Designing a nanobody against a nuclear transport factor 2 family protein

The target is a nuclear transport factor 2 family protein from Alphaproteobacteria: MSESKDAVLRFYEAAASGDPDALAATVHEDFRAEAPPMLPWGGVTEGRDAVIARILPQLAANLNLETLKIASIYGEGEKVFVTLTAETLRGEPVMLGEDWTLRDGKPAAVRVYWFDPRPITDALAD

The starting nanobody, numbered sequentially rather than by an antibody scheme: QVQLVESGGGLVQAGGSLRLSCAASESISSLLDVGWFRQAPGPEREFVATILMDNGYTYYRNSVKGRFTISRDNAKNTVYLQMNNMKPEDTAVYYCAAFRPSEGDGPDPILYWGQGTQVTVSS

A model of the two together, with the target as the first chain:
């Protein structure tokens, strides 16, 4: 198991704990997150503090994070790709790919792909 | 450009209460999220609380849950942080932060910060 995969796994463990300080410790201060533009948290968010303030509450408001399961994890060098599943708060399944870039063995950026965003976007329309 | 102005800081005894206000220069219903951060001497700025403008969902750092409440008044373009049962470790400069949708520059949100307001909790 590479050090890069372990570093990304520590991020998911911290996220599941619901502790923003634990999460902040797993990524670089200049951490960058990119999410699909149709989601409420879409676009590029620059900075660890900004990601915690904007992204984490949106995820907690839309997903049952206790249902998050890593389906696969691949990595080479300072690139890691994770596929995962979760459920919305209404129990609807979602599938995501998360493309991680590390710097000096610590996560510096993530780009998130949703297989089908409609479980979130349909709920917003209602 | 959004301007954010904090007020309501000051000196309070441990166990006391303060209410911070963050007044926005434009309608807060057009913002994505508004939140509070704080910075004590030495450590980095830390997250305190946020409110999502589209549905009113609130989120807090663990150490303030049950003591602090974030709320909004759309008519006054203001977000509040009610701080109860305050402790000396709550002493910090408190900053309001808001995300605004981009206009004409792409889909990315723009983050704005207020000037900060000092909160001091004496024992």
């Amino acid at each position: 198991m590479s050090e890069s995969k372990d570093a990304v796994l520590r991020f998911y463990e911290a996220a599941a704990s619901g502790d923003p300080d634990a999460l902040a410790a797993t990524v670089h201060e200049d951490f960058r997150a990119e999410a699909p533009p149709m989601l409420p948290w879409g676009g590029v968010t620059e900075g660890r503090d900004a990601v915690i303030a904007r992204i984490l509450p949106q995820l907690a408001a839309n997903l049952n994070l206790e249902t998050l399961k890593i389906a696969s994890i691949y990595g080479e060098g300072e690139k890691v790709f994770v596929t995962l599943t979760a459920e919305t708060l209404r129990g609807e399944p979602v599938m995501l790919g998360e493309d991680w870039t590390l710097r000096d063995g610590k996560p510096a950026a993530v780009r998130v792909y949703w297989f089908d965003p409609r479980p979130i976007t349909d709920a917003l329309a209602d | 450009q959004v301007q954010l102005v904090e007020s309501g800081g000051g000196l309070v005894q441990a166990g006391g209460s303060l209410r911070l206000s963050c007044a926005a220069s434009e309608s807060i219903s057009s913002l994505l999220d508004v939140g509070w951060f704080r910075q004590a001497p030495g450590p980095e700025r830390e997250f305190v609380a946020t409110i999502l403008m589209d549905n009113g969902y609130t989120y807090y750092r663990n150490s303030v849950k049950g003591r602090f409440t974030i709320s909004r008044d759309n008519a006054k373009n203001t977000v509040y942080l009610q701080m109860n049962n305050m402790k000396p470790e709550d002493t910090a400069v408190y900053y309001c932060a808001a995300f605004r949708p981009s206009e004409g520059d792409g889909p990315d949100p723009i983050l704005y910060w207020g000037q900060g307001t000092q909160v001091t909790v004496s024992s």

Nothing here is measured in a lab; structures and outcomes alike are computed predictions.

The first candidate is Y57F+P109V. The binder's Tyr57, in CDR2, rests on the target's Ala60 and Ala61, and its Pro109, in CDR3, lies against target Arg54. Does predicted binding go up, down or stay flat? Up, and this becomes the parent sequence. Both new residues keep those contacts, while binder Pro107 reaches target Glu46 and binder Asp108 pairs backbones with target Val44. Two alanine methyl groups plausibly suit a ring without a hydroxyl, though either replacement could be responsible.

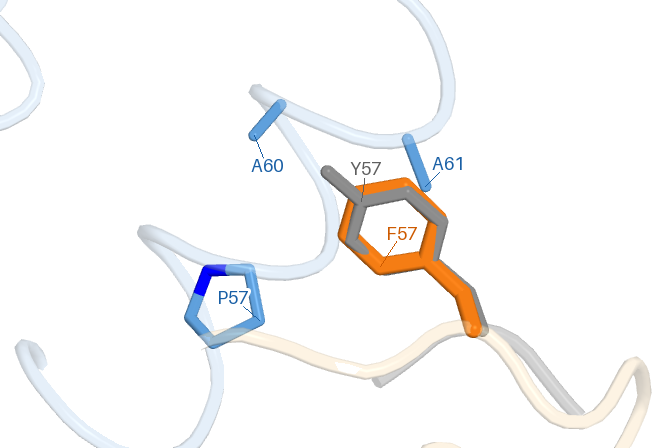
Y57F beside target Pro57, Ala60 and Ala61, with the old side chain gray, the new one orange and target residues blue. Throughout, dashed lines are the polar contacts of just the one model drawn; only those that persist from model to model count as bonds in the text.

Next comes D33S+I110L. The binder's Asp33, in CDR1, lies against target Arg54, while Ile110 in CDR3 has no lasting contact. Would this candidate lose grip? Yes, its predicted grip loosens, and the parent stays. Ser33 only grazes target Ala53 and Arg54, and Leu110 makes no steady contact. Binder Thr50 and Trp113 gain contacts, but the new ones at Pro107 and Asp108 disappear. In this parent, the losses may outweigh the gains.

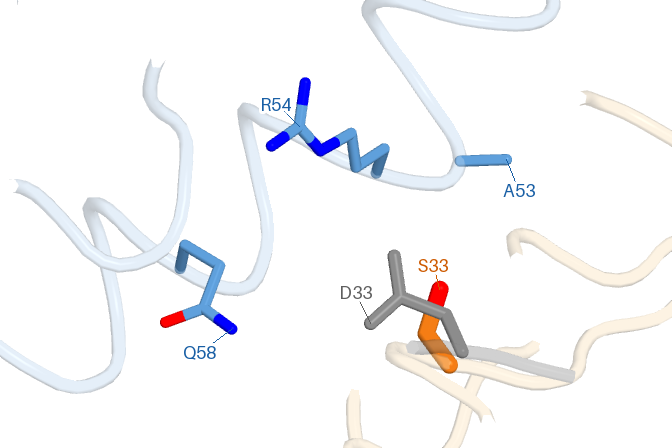
D33S beside target Ala53, Arg54 and Gln58.

Consider F57M+L111G, which replaces the binder's ring on target Ala60 and Ala61 and its CDR3 leucine on target Ala50. Where does it stand against the parent? Far behind in the prediction, with no reliable docking arrangement. Flexible methionine may be a poor substitute for a flat ring, but this pair alone cannot separate the two effects.

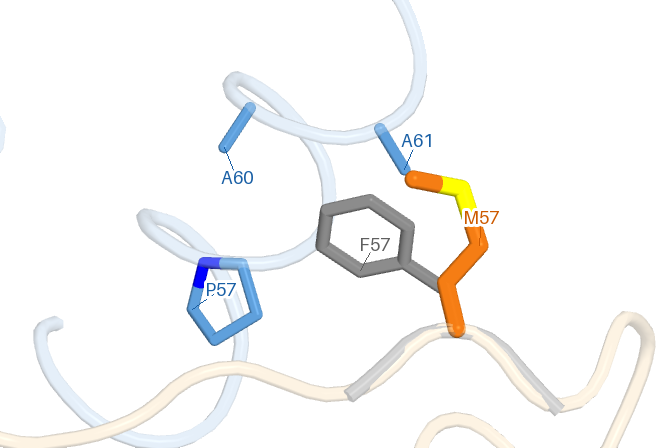
F57M, laid onto the parent's pose, with target Pro57, Ala60 and Ala61.

L52Y+F57I changes two CDR2 residues: Leu52, which sits on target Pro57 and Gln58, and Phe57, on the two alanines. Should it bind worse than the parent? Yes, far worse by prediction, and no convincing complex forms. Tyrosine may crowd the target helix, while branched isoleucine may cover the alanines poorly.

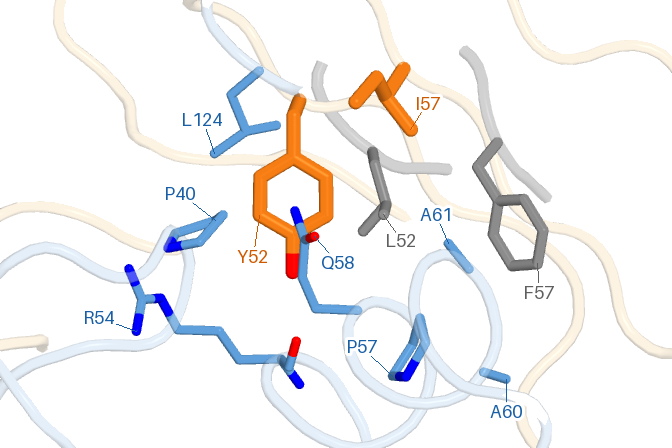
L52Y+F57I with target residues including Pro57, Gln58, Ala60 and Ala61.

Now take Y59M+D108F. The binder's Tyr59, in CDR2, covers target Leu56, Pro57 and Ala60 and hydrogen-bonds to the backbone of Gly18. Its Asp108 touches target Gly43 and hydrogen-bonds to the Val44 backbone. Is the predicted effect on affinity enhancing, neutral or detrimental? Strongly detrimental. Met59 keeps only Leu56 and Pro57, and Phe108 simply leans on Val44. Despite a few gains nearby, the lost ring coverage and hydrogen bonds probably cost too much.

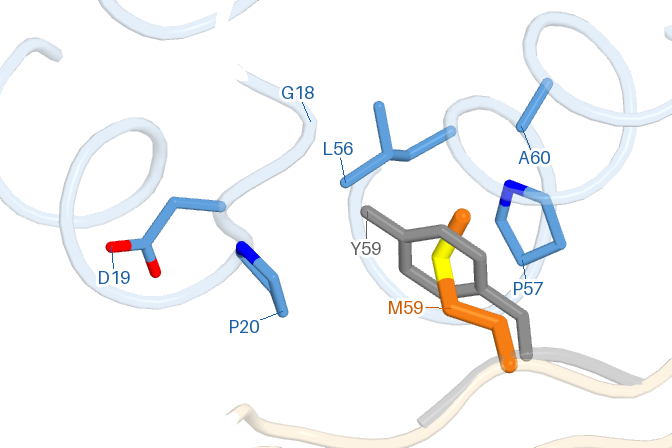
Y59M with target residues including Gly18, Leu56, Pro57 and Ala60.

G106S+L111G alters the binder's CDR3, where Gly106 has no regular partner and Leu111 touches target Ala50. Up, down or flat? Predicted binding goes up, making this the new parent. Neither new residue holds a contact. Instead, binder Pro107 leaves target Glu46 and takes over the backbone pairing with Val44 from Asp108, and binder Thr50 hydrogen-bonds to the backbone of target Ala53. The loop may be settling differently. Since Gly111 is tolerated here, suspicion for the F57M+L111G result shifts toward the methionine.

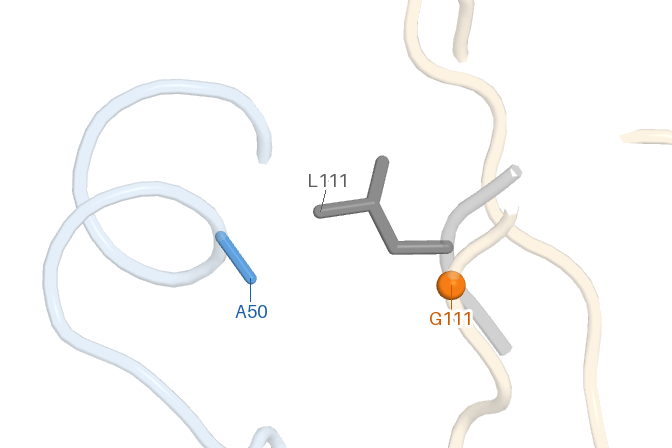
L111G beside target Ala50.

In D33Y+F57I, the binder's aspartate against target Arg54 becomes tyrosine, and its ring on Ala60 and Ala61 becomes isoleucine. Would the grip loosen? Yes, sharply, according to the prediction, which finds no dependable placement. Tyrosine may be too bulky beside Arg54, although Ile57 has now appeared in two large setbacks and could account for both.

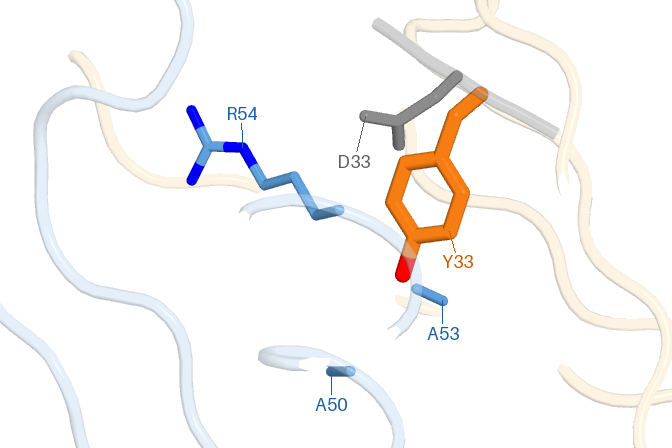
D33Y beside target Ala50, Ala53 and Arg54.

D54M+P107V replaces the binder's Asp54, a CDR2 residue that just brushes target Pro40 and Gln58, and its Pro107, which lies on Val44 and pairs with its backbone. Ahead of the parent, level or behind? It is predicted to fall behind. Met54 skims target Pro40 and Leu124, and Val107 keeps both interactions with Val44. The contacts do not explain the drop.

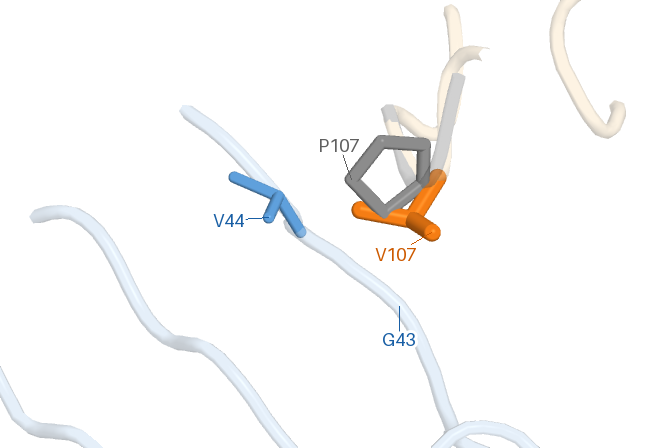
P107V beside target Gly43 and Val44.

What about L52G+F99T? The binder's Leu52 rests on target Pro57 and Gln58, and its Phe99, in CDR3, spans Ala50, Ala53 and Arg54. Should we expect worse binding? Yes, much worse, and the model cannot place the binder with confidence. Both replacements strip nonpolar surface from the same target helix, which likely leaves too little to bury.

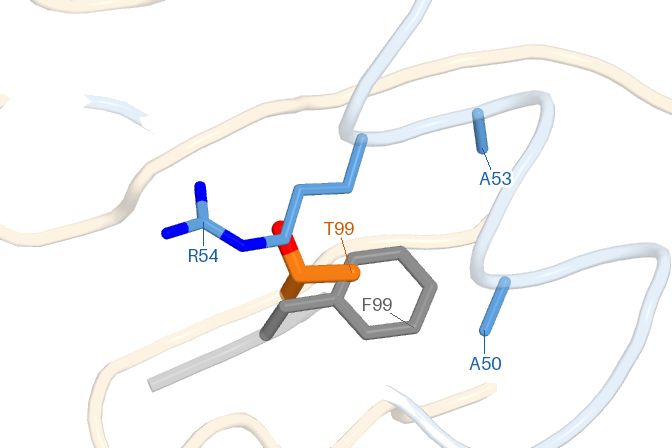
F99T beside target Ala50, Ala53 and Arg54.

D33S+I110L returns, now in a parent carrying Ser106 and Gly111. As before, binder Asp33 lies against target Arg54 and Ile110 has no lasting contact. Enhancing, neutral or detrimental? Enhancing, the prediction says, and the pair joins the parent sequence. Ser33 only grazes target Ala53, and Leu110 still has no steady partner. But binder Leu32 now meets target Pro40 and Arg54, and binder Arg100 gains a backbone hydrogen bond with Arg54, while Pro107 releases Val44. Perhaps the smaller serine and the altered CDR3 together let these neighbours close in. The same pair can have opposite effects in different backgrounds.

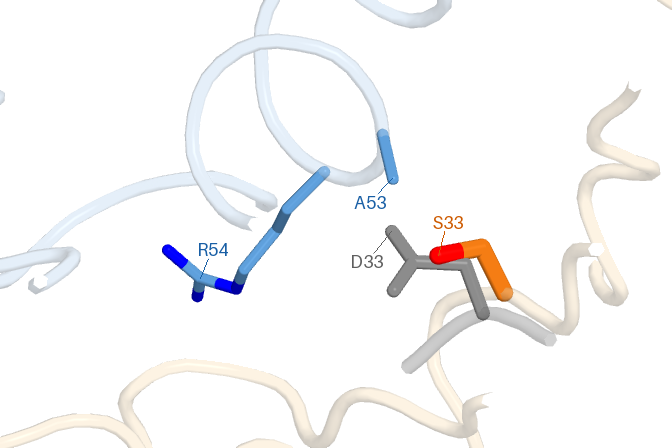
D33S beside target Ala53 and Arg54.

T50S+F57L follows. The binder's Thr50, in CDR2, hydrogen-bonds to the backbone of target Ala53 and touches Pro57, while its Phe57 still covers the two alanines. Which way does predicted binding move? Far down, with no trustworthy complex. Serine keeps a hydroxyl but lacks threonine's methyl group, and leucine is greasy but not flat. Either difference could matter.

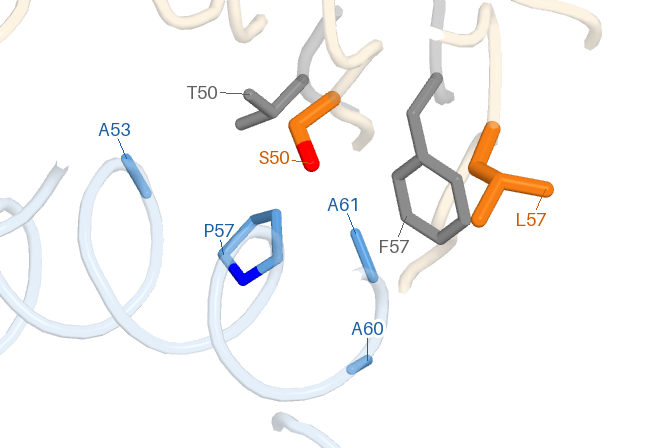
T50S+F57L with target Ala53, Pro57, Ala60 and Ala61.

F57I+R100Q changes the binder's ring on Ala60 and Ala61 along with Arg100, the CDR3 residue with a backbone hydrogen bond to target Arg54. Would it lose its hold? Yes, the computed hold is much weaker. Gln100 keeps the hydrogen bond, but Ile57 hardly reaches Ala61, and binder Tyr59 loses target Ala60. A new backbone pairing between binder Ser102 and target Pro40 does not rescue it. The missing ring is the likelier cause.

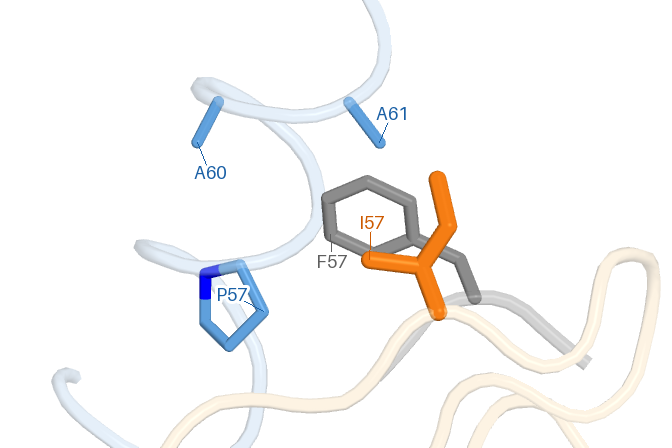
F57I beside target Pro57, Ala60 and Ala61.

L52A+G56S stays within the binder's CDR2, where Leu52 now leans on target Gln58 and Gly56 has no consistent contact. Where does it stand? Behind the parent, as modelled. Ala52 only brushes target Pro57 and Gln58, Ser56 adds no contact, and binder Tyr59 slips off Pro57 and Ala60. Binder Leu32, Ser33 and Thr50 gain contacts, apparently too little to compensate. Leucine may be the size that seats this loop well, given that larger and smaller residues both appear in weaker candidates.

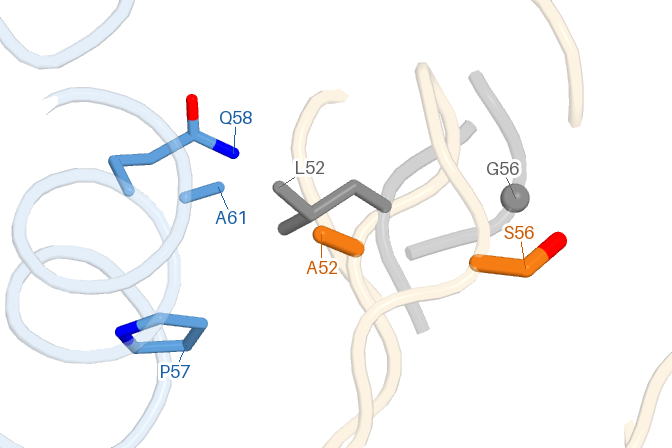
L52A+G56S with target Pro57, Gln58 and Ala61.

In S33Y+Y59L, the binder's Ser33, scarcely touching target Ala53, grows into a tyrosine, while its Tyr59, across Leu56, Pro57 and Ala60, becomes leucine. Should this bind worse? Yes, it is predicted to be far worse, and no credible arrangement emerges. Crowding at binder position 33 and a lost ring at 59 would each fit the earlier results.

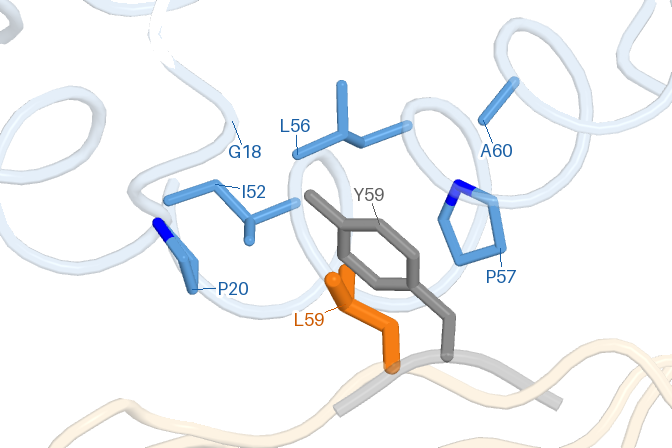
Y59L with target residues including Leu56, Pro57 and Ala60.

F57K+V109L puts lysine in place of the binder's ring on the two alanines, and lengthens Val109, which by now has no steady contact. Is that enhancing, neutral or detrimental? Severely detrimental to predicted affinity, leaving the docking uncertain. The alanines offer no partner for a positive charge, so lysine is the more natural suspect.

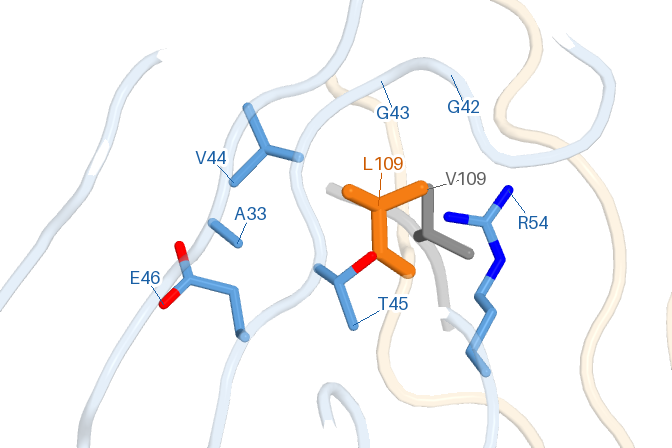
V109L, laid onto the parent's pose, with target residues including Gly43, Val44 and Arg54.

Take T50M+P101M. The binder's Thr50 bonds to the target's Ala53 backbone and touches Pro57, and its Pro101, in CDR3, lightly meets Pro40 and Arg54. Up, down or flat? Steeply down in the prediction, with no well-defined complex. Methionine at 50 loses the hydroxyl and needs more room, while removing the proline may loosen CDR3.

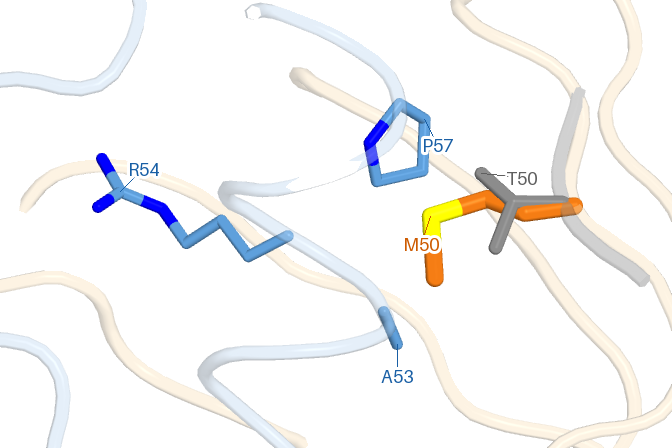
T50M, laid onto the parent's pose, with target Ala53, Arg54 and Pro57.

F57H+Y59F changes two binder rings: Phe57 on target Ala60 and Ala61, and Tyr59 on Leu56, Pro57 and Ala60. Would the grip loosen? Yes, the predicted grip is far looser. Phe59 keeps all three contacts, whereas His57 is left just grazing Ala61. This suggests that position 57 needs a ring larger and less polar than histidine's.

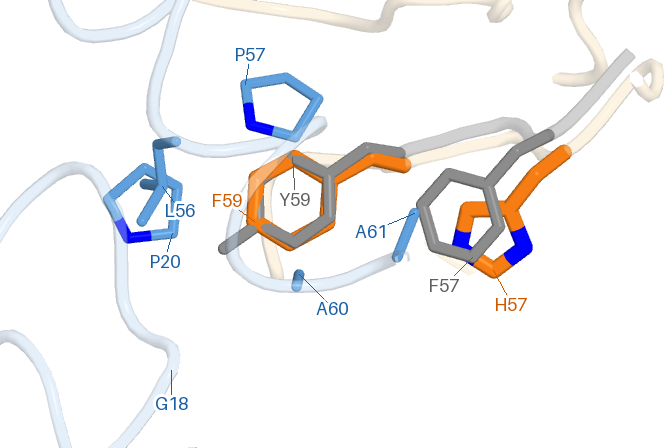
F57H+Y59F with target residues including Leu56, Pro57, Ala60 and Ala61.

The best design is therefore the parent carrying D33S+Y57F+G106S+P109V+I110L+L111G. It is predicted to bind far better than the starting nanobody, with a confidently modelled interface.

Its sequence is: QVQLVESGGGLVQAGGSLRLSCAASESISSLLSVGWFRQAPGPEREFVATILMDNGFTYYRNSVKGRFTISRDNAKNTVYLQMNNMKPEDTAVYYCAAFRPSEGDSPDVLGYWGQGTQVTVSS

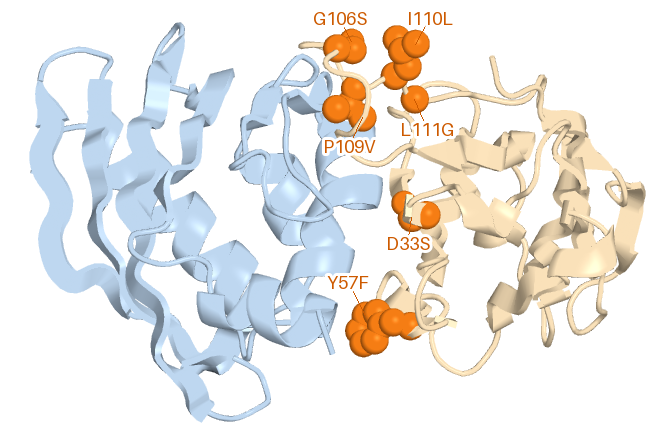
The final complex, with the target pale blue, the binder pale orange and side chains that differ from the start as orange spheres.

So what does this target want? The predictions favor broad, mostly nonpolar cover over its helical surface from Asp49 to Ala61. The binder supplies Phe57 on Ala60 and Ala61, Tyr59 on Leu56, Pro57 and Ala60, and Phe99 on Ala50, Ala53 and Arg54. Its framework adds Phe37 on Asp49 and Ala53, Phe47 on Pro20, Ile52 and Ala53, and Trp113 on Asp49. Salt bridges join binder Glu44 to target Arg48 and binder Arg61 to target Asp21. These framework positions are never varied, so their importance is untested.

Among the other binder positions, the predictions favor threonine at 50, with a hydroxyl for the target's Ala53 backbone and a methyl for packing, and a mid-sized leucine at 52. Serine at 33, paired with Leu110, is favored only once CDR3 carries Ser106 and Gly111, and binder Leu32 and Arg100 then engage target Arg54.

They disfavor giving up the six-membered ring at binder position 57 most consistently, and also weigh against nonaromatic residues at 59, bulk at 33, and resizing 50, 52 or 99. Because every candidate changes two residues at once, each of these preferences remains an inference.